# Shaping a minibinder against a CinA domain protein

The target was a CinA C-terminal domain-containing protein from Exobasidiomycetes.

Target sequence: MSTVGNIPQELLDRIVQGLKSLGDKTVAVGESSSGGLISAALLGVDGAGAWYKGGGVLYTKESRVSWAGWTEADLRNYRGPTDAVVSGLAESVAKQLGADYAVGESGIAGPHGIGRRLPAGFTCVAVSRPQGRAFTRVIRTGSEDRVQNMHRFALEGLTLLAEVLESDLKDAQGGARSKL

Starting minibinder: PTPEQAELNREYEEENGKANAVLHALWAAHAIARKNAKSKRGKQTVKELEEMIFAQLDKIDALIAEQEERVRRWAQ

Predicted starting complex, target first:
Amino acid sequence: MSTVGNIPQELLDRIVQGLKSLGDKTVAVGESSSGGLISAALLGVDGAGAWYKGGGVLYTKESRVSWAGWTEADLRNYRGPTDAVVSGLAESVAKQLGADYAVGESGIAGPHGIGRRLPAGFTCVAVSRPQGRAFTRVIRTGSEDRVQNMHRFALEGLTLLAEVLESDLKDAQGGARSKL
Amino acid sequence: PTPEQAELNREYEEENGKANAVLHALWAAHAIARKNAKSKRGKQTVKELEEMIFAQLDKIDALIAEQEERVRRWAQ
């Protein structure tokens, strides 16, 4: 079985099982430098229409204003990819599409970054949840290869999604047993 | 908010907006300088712009931190 973006099949299986086990939960995607690879990897799974609510490639300021609820204040205050930016992208698409979970991503695929503080291969990923705070992670691939970074960013966003789903499942199962 | 709190918020928004405008201008200058940097001198100019960007980000972080502390005090 081939996958889009060289995403391990077992990672996609973890995501689908997590969504099902949590009560047939749904997911949306607000990605940027991954170029649509997060959505494409999810849509490569047969039956994705049951749980994939939609997504956007929110790469430009225009797309974030038009599709992610960005305001003139967001544009004015934007200072590069951050945990707050990607949490907001995830939460916005989740809200607009009525999804339980969402993946947000924003980074710098390269080959050019801005010095060592914002290098090529830098990205932030987020997963928003129906309850609780979004989880975020900063990734530094160390690569200046633009296309390799796009694939790596998608992998990291999907990895965080799987981990968050599994963590929430553990909490739900542990909490239920504790209360019995 | 009180009239005093509202005035301080307006002053913050103005100062933060100016600082971000400088940051965005530095980003534009860096992009241009990077495309044209072929010499050692040109590459040094790119590096100098990067240091200016980092200093500007630190300034904006300080403005945000001051405003967040002010707002926390108002909530008490």

Every structure and binding effect here was predicted, and none was measured.

## Glu50 and the target's loop

The first replacement was E50I, in the binder's second helix. Here was the deal with this variant: it was predicted to bind worse than the starting design. Glu50 had rested against the target's Ile114 and hydrogen-bonded to the backbone of Gly115. An isoleucine side chain cannot make that bond, which may explain the loss, though the variant could not be placed reliably.

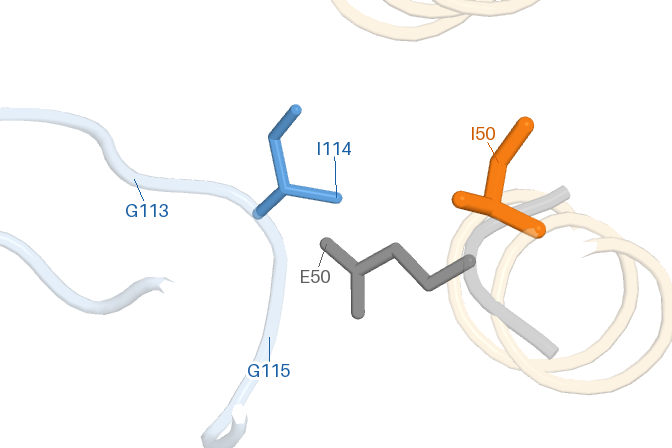
E50I laid onto the earlier pose, with the old side chain in gray, the new one in orange and target residues Gly113, Ile114 and Gly115 in blue. Dashes in these pictures mark polar contacts in a single prediction; the text follows the consensus of the predictions, so the two can differ.

## Around the target's Arg79

Once N20Y was made in the first helix, the predicted interaction was strengthened. Asn20 had touched the target's Arg76 and Asn77 at the end of a helix. Tyrosine kept both and reached on to Tyr78 and Arg79 in the adjoining loop, so its broad ring probably covered surface that asparagine could not. N20Y was carried into the working design.

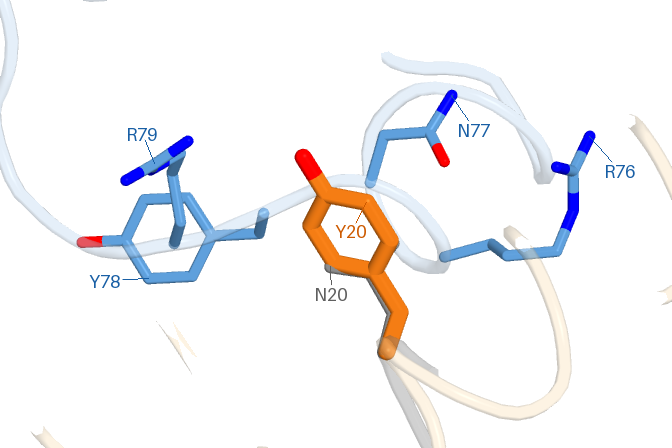
N20Y beside target residues Arg76, Asn77, Tyr78 and Arg79.

Following I60L in the second helix, the target was expected to be bound far worse than by the working design. Ile60 had only grazed the target's Arg79, and the leucine variant had no dependable placement. So slight a contact does not explain so large a loss.

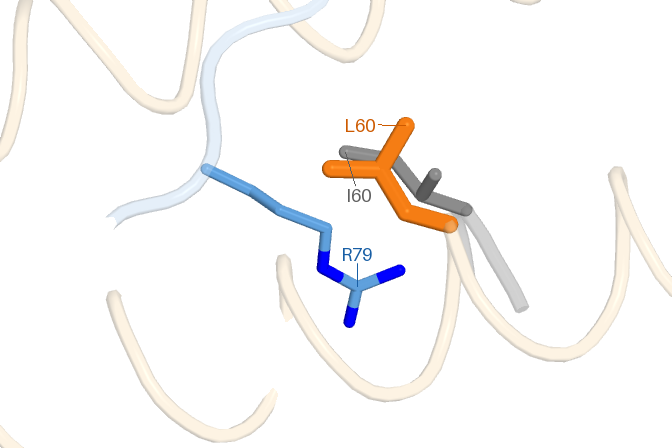
I60L near the target's Arg79.

## Along the target loop from His112 to Arg117

For R34K, in the first helix, the prediction was much worse binding. Arg34 had leaned on the target's His112, while the lysine variant gave no trustworthy complex. Lysine keeps the positive charge, and the contacts leave the drop unexplained.

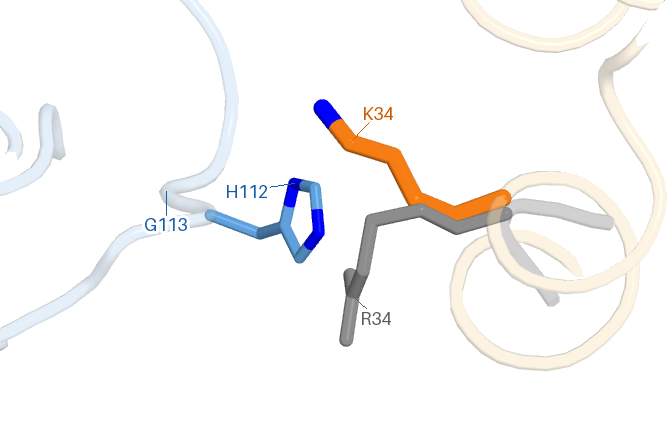
R34K with target residues His112 and Gly113.

Once E50D was made, the modelled interaction was undermined. Glu50 had lain against the target's Ile114 and Gly115, bonding to the latter's backbone. The shorter aspartate still touched Gly115 but turned to Arg116, forming a backbone hydrogen bond and a salt bridge. Other contacts shifted too: the target's Ile114 gained the binder's Trp27 and lost its His30. The new arrangement apparently did not repay what glutamate's reach had provided.

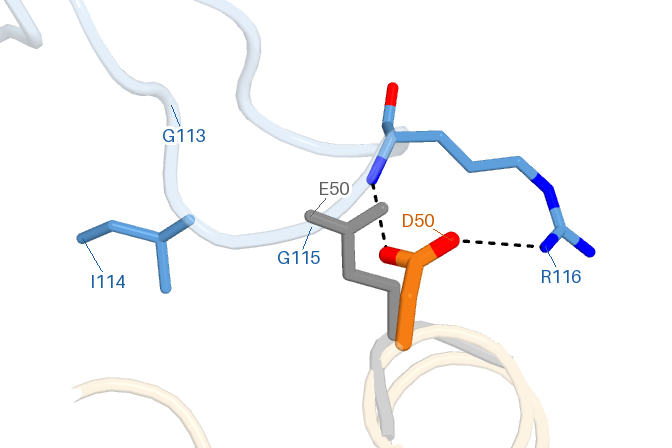
E50D alongside target residues Gly113, Ile114, Gly115 and Arg116.

Following E50Q, predicted binding was far worse than for the working design. Glutamine has glutamate's length without its charge, and no convincing pose emerged to show whether the bond to the target's Gly115 survived. Together, the replacements at position 50 suggested that both length and negative charge mattered.

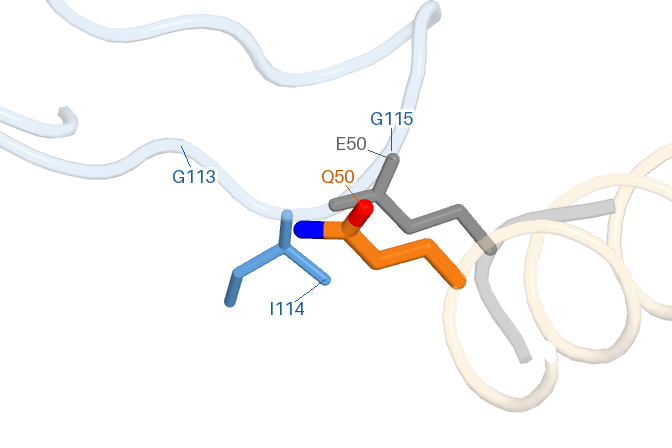
E50Q next to target residues Gly113, Ile114 and Gly115.

Here was the deal with F54Y, a turn further along the second helix: it was computed to bind far worse. Phe54 had nestled against the target's Ile114, Gly115 and Arg117. Tyrosine's extra hydroxyl may have crowded this loop, although the variant's position was too uncertain to tell.

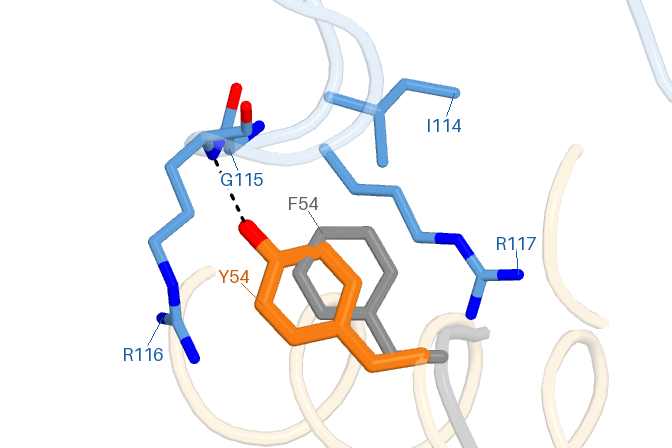
F54Y facing target residues Ile114, Gly115, Arg116 and Arg117.

With F54W in place, the predicted interaction was weakened. Tryptophan touched the target's Gly115 and Arg116, giving up phenylalanine's contacts with Ile114 and Arg117. The binder's Trp27 picked up Ile114, but its Glu50 lost the hydrogen bond to Gly115. Added bulk again seemed a poor match for this site.

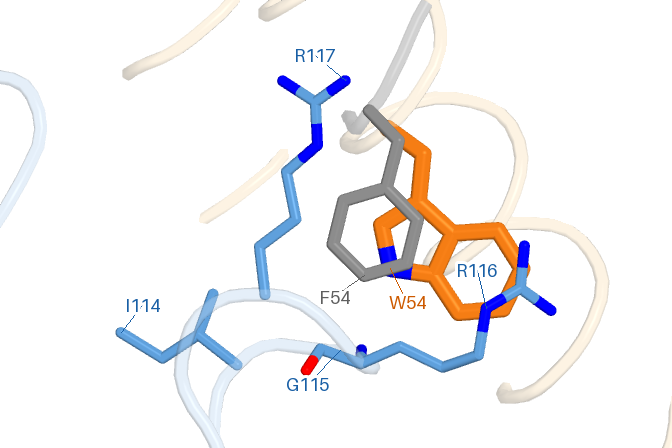
F54W with target residues Ile114, Gly115, Arg116 and Arg117.

Following D58W, also in the second helix, the target was expected to be held far less well. Asp58 had formed a salt bridge with the target's Arg117. The variant had no reliable pose, but trading that charge pair for a large neutral ring was a plausible cause.

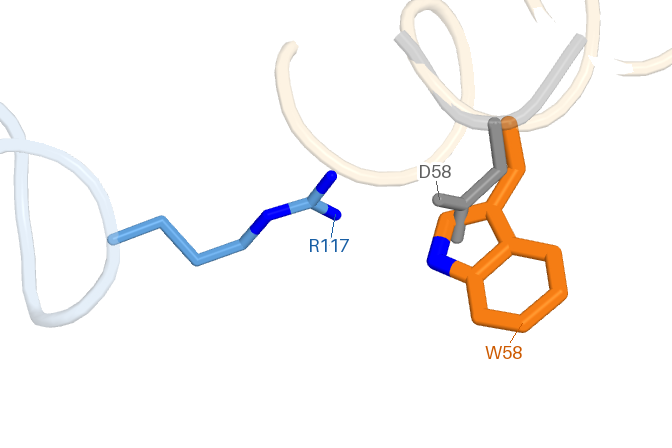
D58W overlaid on the earlier pose, beside the target's Arg117.

## The face of the first helix

The W27S variant was predicted to bind far worse than the working design. Trp27 had spread across the target's Tyr78, Arg79 and Gly80, whereas the serine variant could not be positioned with confidence. A small polar side chain probably left too much of that surface uncovered.

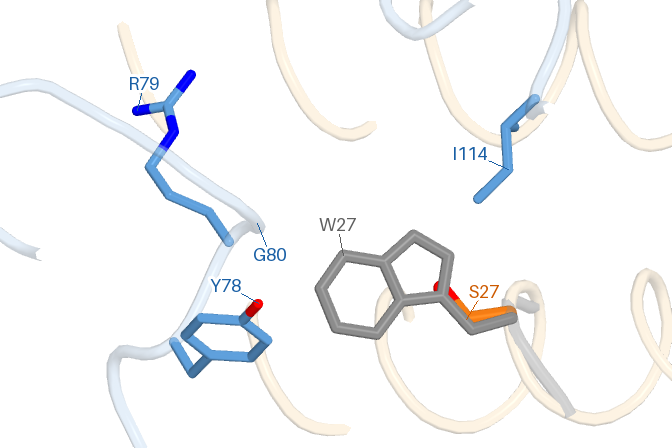
W27S laid onto the earlier pose, with target residues Tyr78, Arg79, Gly80 and Ile114.

Once W27F was made, the computed interaction was strengthened. Phenylalanine let go of the target's Tyr78 and Gly80, kept Arg79 and gained Ile114. A compact hydrophobic ring seemed to suit the space between the two target loops, which serine would be too small to span. W27F joined N20Y in the working design.

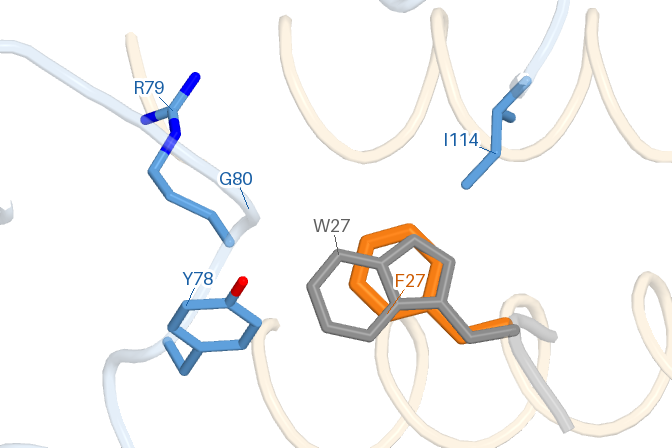
W27F among target residues Tyr78, Arg79, Gly80 and Ile114.

Following R34Q, the target was predicted to be bound about as well as by the working design. Glutamine met the target's His112 just as arginine had, suggesting that this contact did not require a positive charge. The working design kept Arg34.

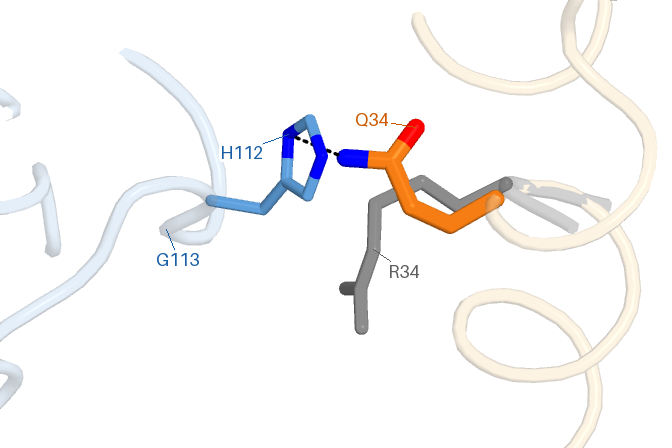
R34Q beside target residues His112 and Gly113.

## Hydrophobic side chains near the target's Arg79

Here was the deal with I64W, in the second helix: it was modelled as binding worse. Ile64 had just brushed the target's Arg79, and tryptophan made no consistent contact with the target. The larger side chain apparently added no useful interface.

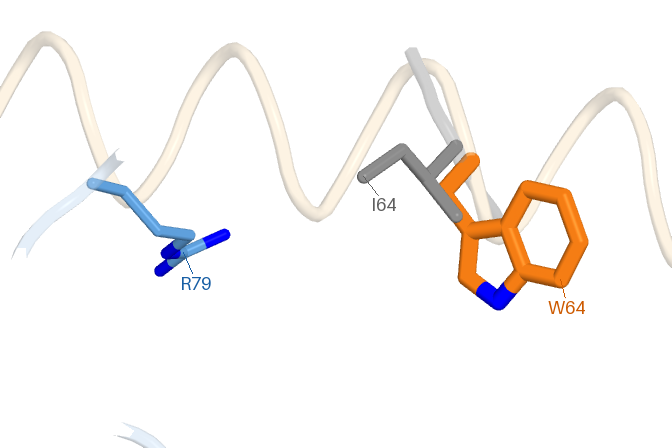
I64W and the target's Arg79.

Once L23A was made in the first helix, the predicted interaction was undermined. Leu23 had pressed against the target's Arg79, while alanine found no lasting partner. Despite some new contacts elsewhere, the binder's Tyr20 lost the target's Tyr78, and the binder's Ile53 lost the target's Ile114. Leucine may therefore have both covered Arg79 and steadied the surrounding fit.

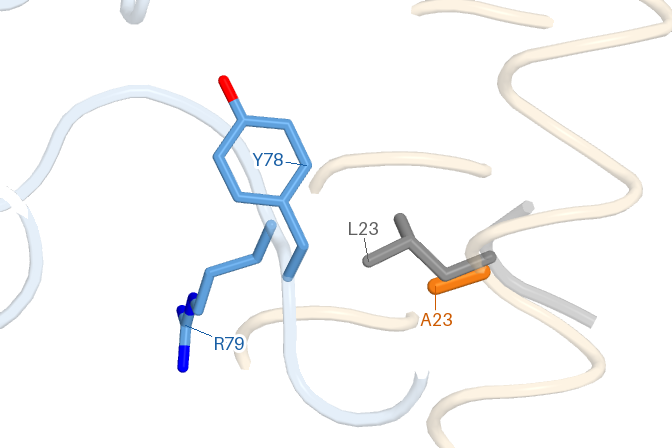
L23A near target residues Tyr78 and Arg79.

## Opposite the target's Arg116 and Arg117

Following F54D, the target was expected to be bound better than by the working design. Aspartate gave up phenylalanine's contact with the target's Ile114, stayed against Gly115 and Arg117, and hydrogen-bonded to the backbone of Arg116 and Arg117. A small acid plausibly suited this positively charged loop, whose backbone offered bonds that a phenyl ring could not accept.

Elsewhere, the binder's Tyr20 gained a hydrogen bond to the target's Arg79, and its Phe27 and Leu57 reached the target's Leu118 and Arg117, respectively. Its Glu50 lost the bond to Gly115, which was evidently dispensable in this arrangement. F54D was kept.

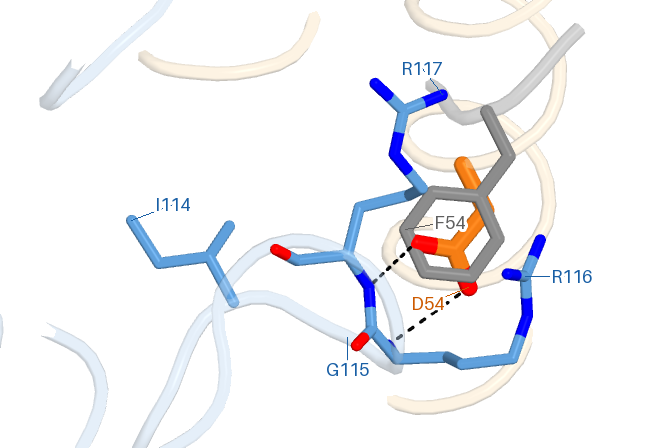
F54D with target residues Ile114, Gly115, Arg116 and Arg117.

## The whole interface

The best design combined N20Y, W27F and F54D. It was predicted to bind far better than the starting design, with a confidently modelled interface.

Final sequence: PTPEQAELNREYEEENGKAYAVLHALFAAHAIARKNAKSKRGKQTVKELEEMIDAQLDKIDALIAEQEERVRRWAQ

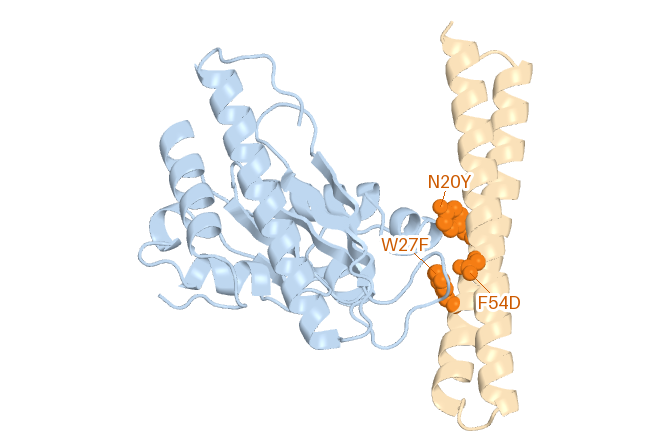
The final complex, with the target in pale blue, the binder in pale orange and the side chains changed by N20Y, W27F and F54D as orange spheres.

On the binder's first helix, the predictions favored tyrosine at 20 to cover the target's Arg76 through Arg79, leucine at 23 against Arg79, and phenylalanine at 27 to span Arg79, Ile114 and Leu118. Position 34 accepted arginine or glutamine against the target's His112, but not lysine.

On the second helix, they favored acids facing the target's loops: glutamate at 50 beside Ile114 and Gly115, aspartate at 54 for the backbone of Arg116 and Arg117, and aspartate at 58 paired with Arg117. The binder's Asp61, never varied, formed salt bridges with the target's Arg79 and Arg117.

The predictions argued against larger rings at binder positions 54, 58 and 64, very small side chains at 23 and 27, and shortening or neutralizing Glu50. They also urged care with seemingly mild replacements such as I60L, even at the edge of the interface.